User: A glutamate sits between a proline and a methionine in a loop of toxin CcdB from Desulfuromonadia. What does the surface around it want from an 86-residue minibinder?

Target: MAQFDVYENADPESRTVIPFLLDVQHDLHQKLATRTVIPLVPIFSTDMEIKKLCPRFKVMGQDVAMSTPEMAGYPVCDLGIKVMSLTEDRTEILGAIDFLLSGF

Starting binder: GGDDDDDDELERLEAERQYAIHRFNFERQKAVAERFGISPEMLEVLEEQERVLEELKKASSGYEPLIAKLARLTFRLRVLIHRAKQ

Predicted complex (target, then binder):
């Protein structure tokens, strides 16, 4: 479990709307039973967003957008199967979070 | 010792961060829901989100269950809003 890991959403009520969760929790905060996650949602289910704010990725063959304004604390025990890491995209992911908080 | 004190401070700082994140998300989701008409089911979720946010703000310990509940409510409201757009 590490920053920028991507998990399948295991919740049957929301998985069709939110297929994946992106873990953005800083590794220094691993003692907590929750992590800060951002939904990765199908491109068609979001308004055209500023790409700096809502970057797009391909996860398990699916085109998804990082729904940065919907970041949320999420229980570790509810995380599904890890499907990949977006560590190589850390600059873009962190840039989107900074843009949300600062407007730049 | 320092590690135990550092752990308590980290937990408190994380709770403050999660409060801010969930408060921001709550206000955003509420505004989105209002555009599509708040159903009775959505209203129940919004009221519970606000109640849990108030409880988290006042808490001095036991943050984890409150944060977990906020996460579940947030995702549930997104599903309800999505269904309303259908």
């Amino acid at each position: 479990m590490a920053q920028f890991d991507v998990y399948e959403n295991a919740d049957p009520e929301s998985r069709t709307v939110i297929p994946f969760l992106l873990d953005v929790q800083h590794d220094l905060h691993q003692k907590l039973a929750t992590r800060t996650v951002i939904p990765l949602v199908p491109i068609f289910s979001t308004d055209m967003e500023i790409k700096k704010l809502c970057p797009r990725f391909k996860v398990m063959g699916q085109d998804v957008a990082m729904s940065t304004p919907e970041m949320a604390g999420y229980p570790v025990c509810d995380l599904g199967i890890k499907v990949m890491s977006l560590t190589e995209d850390r600059t873009e992911i962190l840039g989107a979070i900074d843009f949300l908080l600062s407007g730049f | 010792g320092g590690d135990d004190d550092d752990d308590d401070e980290l937990e408190r700082l994380e709770a403050e961060r999660q409060y801010a994140i969930h408060r921001f998300n709550f206000e955003r989701q509420k505004a989105v829901a209002e555009r599509f008409g708040i159903s009775p089911e959505m209203l129940e979720v919004l009221e519970e989100q606000e109640r849990v946010l108030e409880e988290l703000k006042k808490a001095s310990s036991g943050y984890e269950p409150l944060i977990a509940k906020l996460a579940r409510l947030t995702f549930r409201l997104r599903v309800l809003i999505h269904r309303a757009k259908q």

Advisor: Every structure and outcome here comes from prediction, and none has been measured. The starting binder cannot be placed on the target with any confidence.

User: What happens on mutating binder histidine 82 to arginine, in helix 3?

Advisor: The mutation is predicted to be deleterious, so the starting design stays. Neither version has a reliable pose, so contacts cannot explain why.

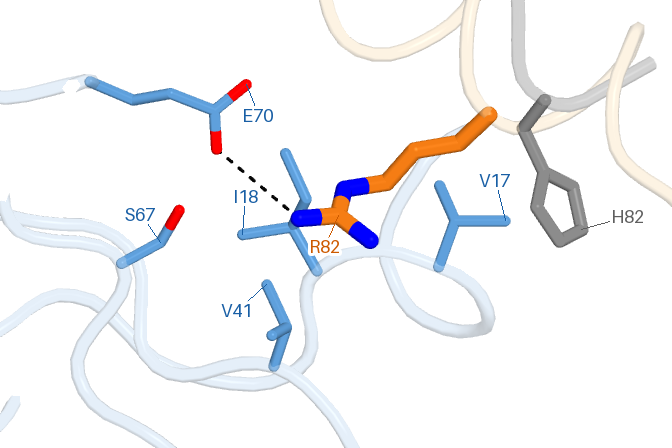
Histidine 82 to arginine, with the old side chain gray, the new one orange, and target residues, including Val17 and Glu70, blue. Each close-up shows one of several predicted models, with close polar atoms joined by dashes; a bond that most other predictions lack is treated as absent in the text.

User: And arginine 17 to histidine, in helix 1?

Advisor: This is predicted to be neutral and is not kept. The binder's placement remains uncertain.

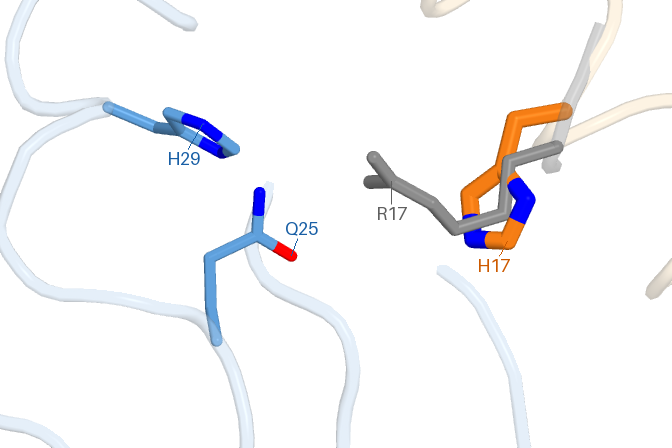
Arginine 17 to histidine, with target Gln25 and His29.

User: What about aspartate 7 to alanine, in the same helix?

Advisor: Again the prediction is neutral. Removing one charge from the binder's acidic N-terminal stretch yields no dependable pose, and Asp7 stays.

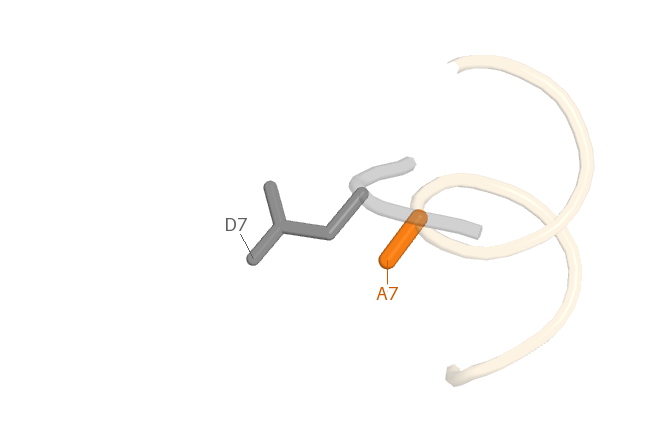
Aspartate 7 to alanine, with the old binder overlaid on the new pose and no target residue nearby.

User: Valine 79 to glutamate, in helix 3?

Advisor: That variant is predicted to be deleterious relative to the start and is dropped. A charge replaces a small hydrophobic group, but there are no trustworthy contacts to interpret.

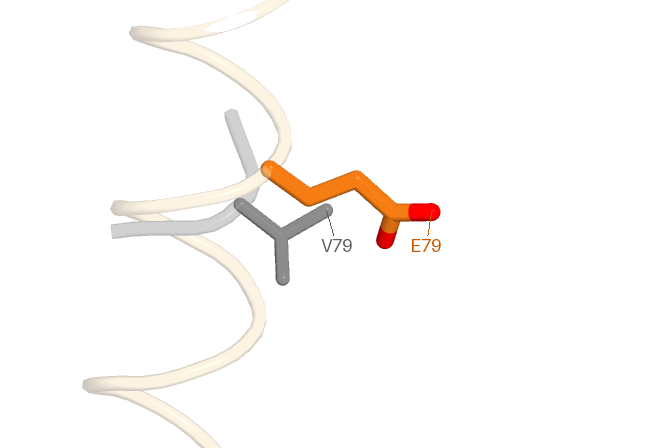
Valine 79 to glutamate, with the old binder superimposed on the new pose and no target residue in range.

User: How does phenylalanine 24 to arginine fare, in helix 1?

Advisor: It is predicted to be beneficial and becomes the best design so far. The binder now has a credible pose, with Arg24 grazing target Leu100 and Leu101. So light a contact hardly explains the gain, though a flexible, charged side chain may suit a partly exposed rim.

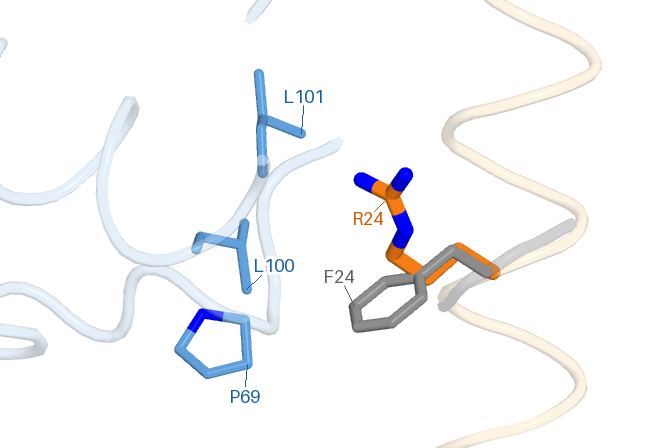
Phenylalanine 24 to arginine, with target Pro69, Leu100 and Leu101.

User: And histidine 22 to phenylalanine, nearby?

Advisor: This mutation is predicted to be strongly beneficial and is carried forward with Arg24. Binder His22 rests against target Ala72 and hydrogen-bonds to the Gly73 backbone, whereas Phe22 gives up that bond and packs against both. Alanine and glycine leave this strand with little side-chain cover, so a nonpolar ring may fit closely over it.

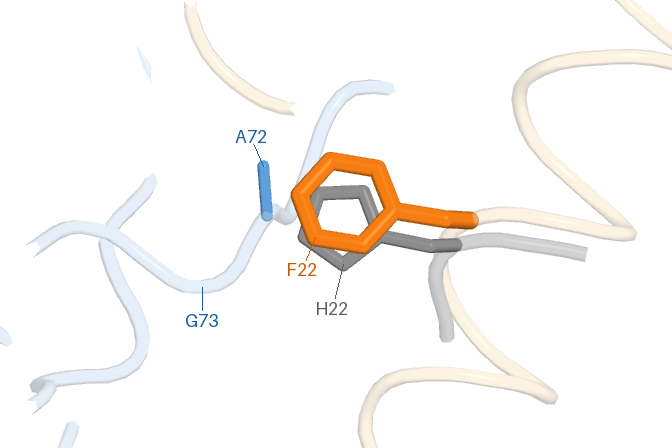
Histidine 22 to phenylalanine, with target Ala72 and Gly73.

User: What does arginine 78 to histidine do, in helix 3?

Advisor: Against the best design so far, it is predicted to be deleterious. Binder Arg78 lies against target Val17, Ile18 and the loop glutamate, Glu70, with which it forms a salt bridge. Histidine loses Val17 and trades the bridge for a hydrogen bond. Elsewhere, binder Arg24 reaches target Phe104 and binder Gln29 bonds to Glu70, but binder Phe75 leaves target Ser14. Arginine stays, and its reach and charge probably both matter.

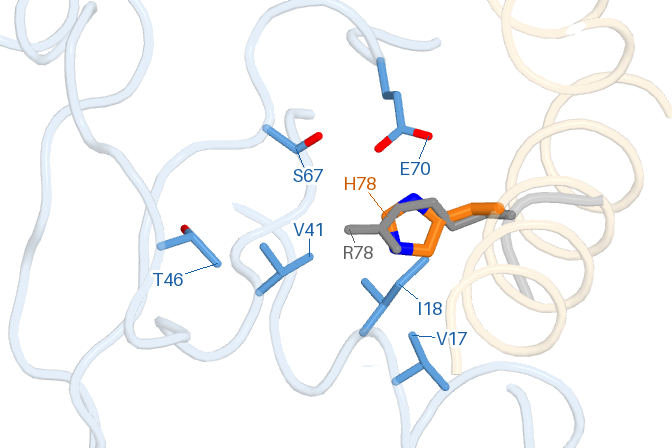
Arginine 78 to histidine, with target Val17, Ile18 and Glu70.

User: What about histidine 82 to arginine in this background?

Advisor: Here it is predicted to be strongly deleterious and is rejected. Arginine keeps histidine's contact with target Val17 and adds Ser45, while binder Arg78 gains target Val41 and binder Phe75 loses target Ser14. These shifts do not readily explain so large a setback.

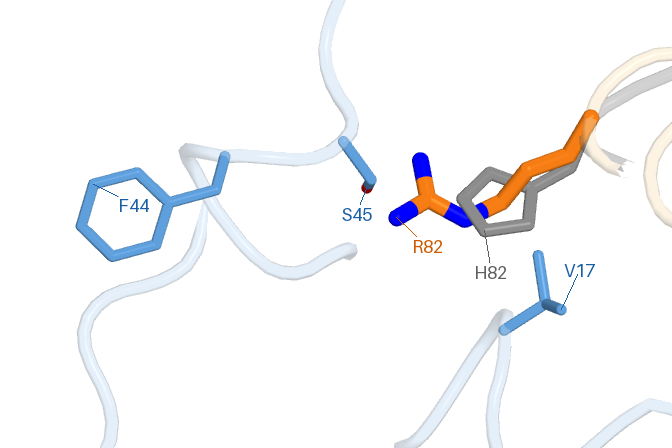
Histidine 82 to arginine, with target Val17, Phe44 and Ser45.

User: And reverting arginine 24 to phenylalanine?

Advisor: The reversal is predicted to be deleterious, so Arg24 remains. Where arginine only brushes the target leucines, phenylalanine packs against Pro69 and Leu100. Binder Asn25 also gains target Glu70, although binder Phe75 again loses target Ser14. More local packing need not make a better design.

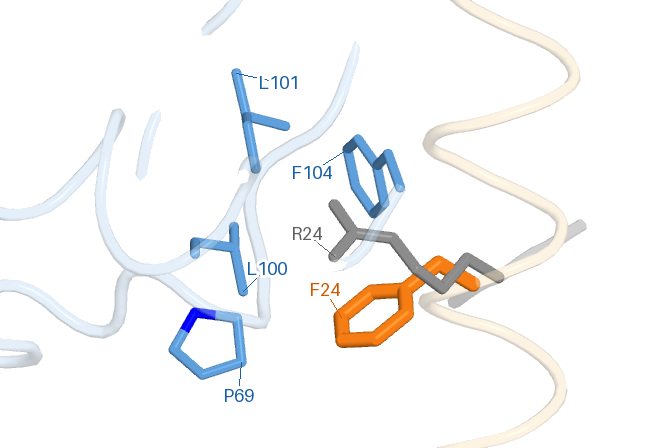
Arginine 24 to phenylalanine, with target Pro69, Leu100, Leu101 and Phe104.

User: Glutamate 64 to glutamine, in helix 3?

Advisor: A strongly deleterious effect is predicted, and the variant is dropped. Binder Glu64 touches target Ala33 and Thr34, but glutamine keeps only Ala33, and binder Phe75 parts from target Ser14. The side chains are similar in size, which suggests that charge matters, although Glu64 shows no salt bridge to the target.

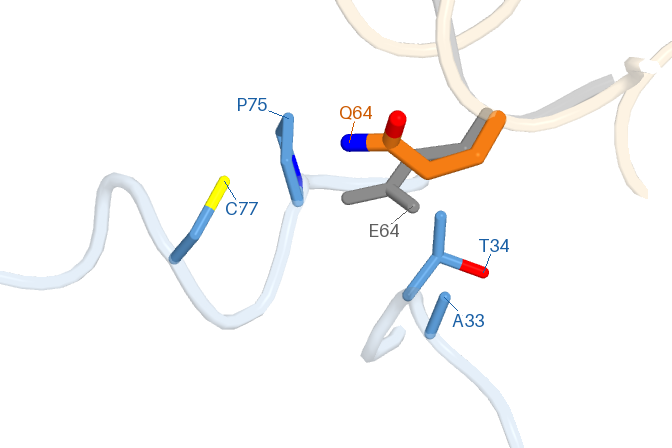
Glutamate 64 to glutamine, with target Ala33 and Thr34.

User: And glutamate 64 to lysine?

Advisor: Lysine, too, is predicted to be strongly deleterious. The same contacts with target Thr34 and Ser14 disappear, while binder Asn25 gains target Glu70. Both replacements remove a negative charge, a plausible common cause, and Glu64 stays.

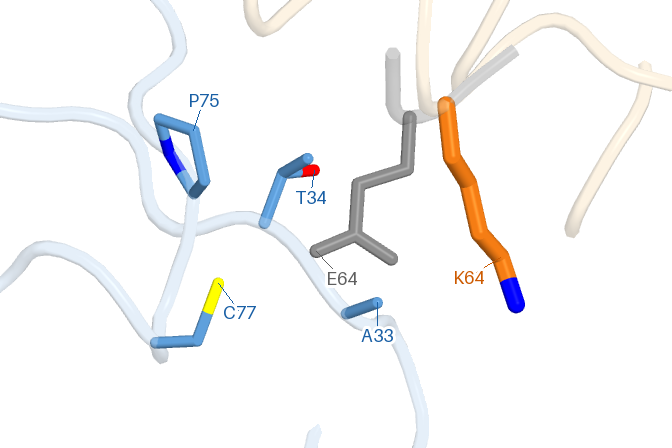
Glutamate 64 to lysine, with target Ala33 and Thr34.

User: What about isoleucine 67 to leucine, one turn along?

Advisor: It is predicted to be strongly deleterious and is discarded. Binder Ile67 sits against target Thr34 and Gly73, while leucine merely skims Gly73. Binder Arg17 and Gln18 also lose their hydrogen bonds to target Thr36, and binder Ile21 loses target Met71. Isoleucine's branching near the backbone may provide a fit that helps seat both helices.

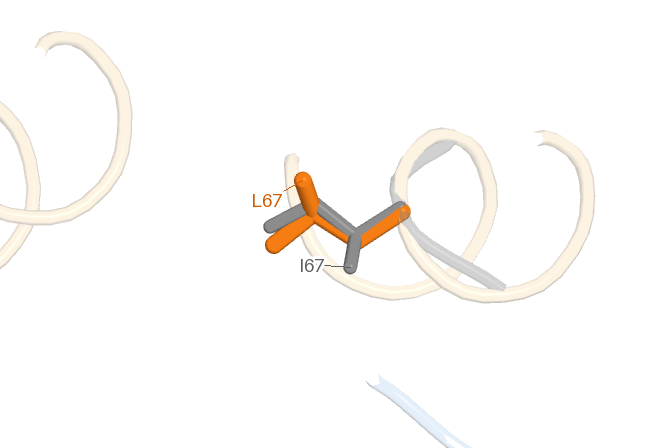
Isoleucine 67 to leucine, with the old binder overlaid on the new pose and no target residue close enough to show.

User: How does arginine 28 to tyrosine fare, in helix 1?

Advisor: Tyrosine is predicted to be beneficial and joins the best design so far. Binder Arg28 contacts target Pro69, whereas Tyr28 covers both Pro69 and Glu70. Binder Asn25 now packs against Glu70 and hydrogen-bonds to its backbone, and binder Ile21 gains target Ala72, though binder Ala68 eases away from target Pro75. Aromatic rings often pair well with proline, which may help settle helix 1 against this loop.

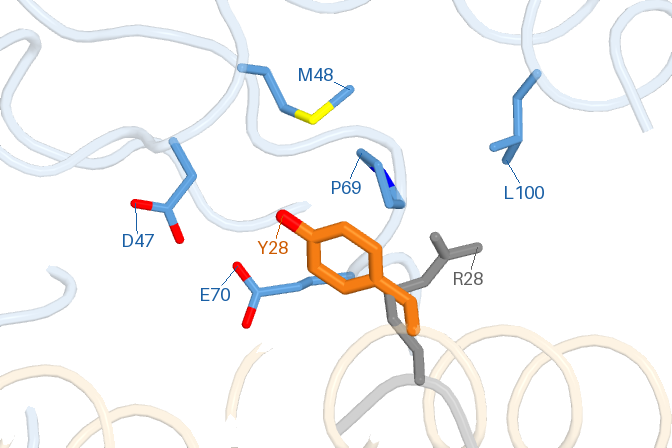
Arginine 28 to tyrosine, with target Pro69 and Glu70 among the residues shown.

User: With Tyr28 present, what does histidine 82 to arginine do?

Advisor: Now it is predicted to be neutral, and His82 is retained. Arginine keeps target Val17 and adds both packing and a backbone hydrogen bond at Ser45, while binder Ala68 regains target Pro75. This time binder Phe75 holds on to target Ser14, which may partly explain the milder outcome.

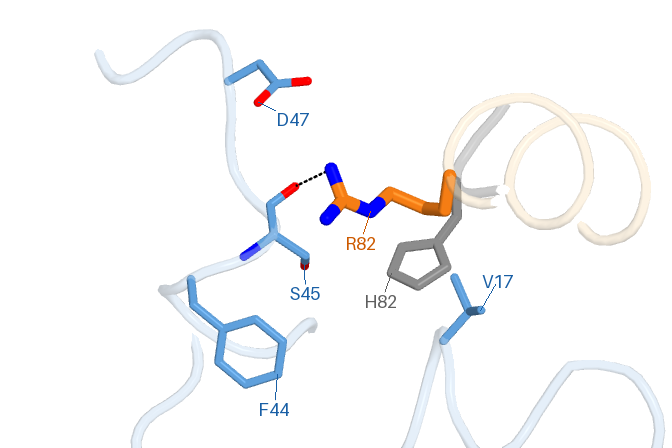
Histidine 82 to arginine, with target Val17, Ser45 and Asp47.

User: Alanine 68 to glycine, in helix 3?

Advisor: The predicted effect is neutral, so alanine stays. Either residue only grazes target Pro75, suggesting that the methyl group adds little. A new hydrogen bond from binder Arg17 to target Gln25 brings no clear advantage.

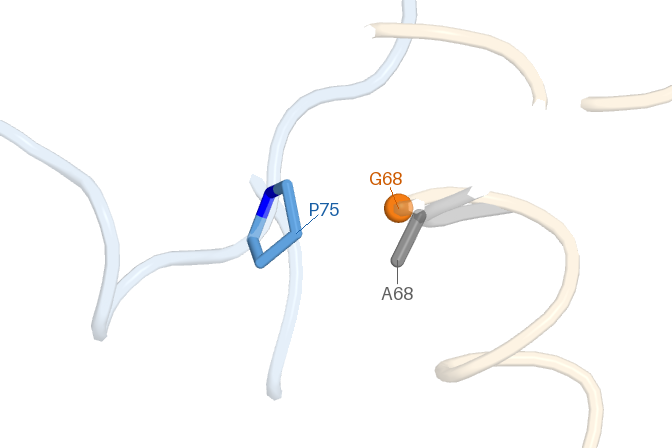
Alanine 68 to glycine, with target Pro75.

User: And threonine 74 to leucine, in the same helix?

Advisor: This variant is predicted to be neutral and is not adopted. Binder Thr74 has no persistent target contact, and leucine only just reaches Glu70 and Ala72. Hydrogen bonds from binder Gln18 to target Thr36 and from binder Asn25 to the Glu70 backbone vanish without evident cost.

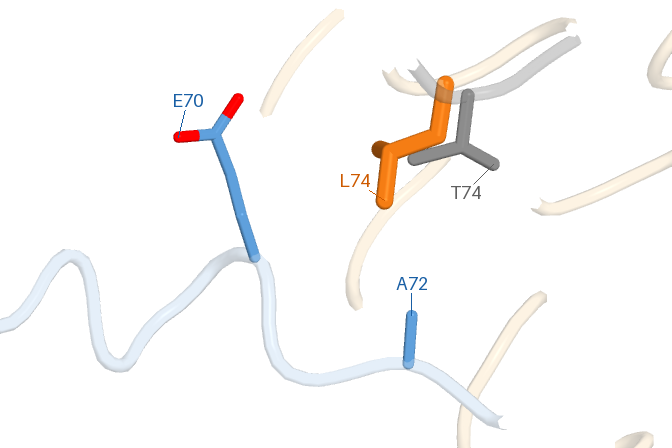
Threonine 74 to leucine, with target Glu70 and Ala72.

User: Which design is best overall?

Advisor: The one combining phenylalanine 24 to arginine, histidine 22 to phenylalanine and arginine 28 to tyrosine. It is predicted to be far better than the start, with a confidently modelled interface.

Its sequence: GGDDDDDDELERLEAERQYAIFRRNFEYQKAVAERFGISPEMLEVLEEQERVLEELKKASSGYEPLIAKLARLTFRLRVLIHRAKQ

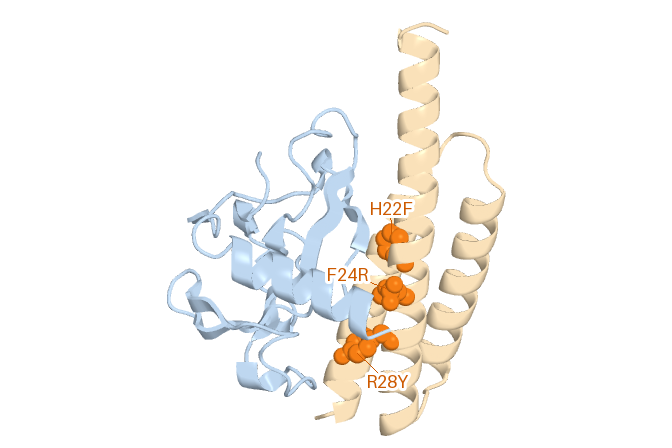
The whole complex, with the target pale blue, the binder pale orange and side chains that differ from the start as orange spheres.

User: So what does this target want from a binder?

Advisor: The predictions favor two helices gathered around the target's stretch from Pro69 to Tyr74. On binder helix 1, they favor phenylalanine at 22 over target Ala72 and Gly73, tyrosine at 28 against target Pro69 and Glu70, and arginine at 24. Binder Arg17, Gln18, Asn25 and Gln29 add hydrogen bonds, whose individual worth is unclear.

On helix 3, they favor glutamate at 64, beta-branched isoleucine at 67, and a long, positive arginine at 78 to pair with target Glu70. Binder Phe75 nestles among target Ser14, Ile18, Leu21 and Tyr74, and binder Lys85 forms a salt bridge with target Asp47, though no variant tests either position.

The predictions weigh most heavily against glutamine or lysine at 64 and leucine at 67, and also disfavor histidine at 22 or 78 and phenylalanine at 24. Arginine at 82 is neutral at best, even where it adds contacts.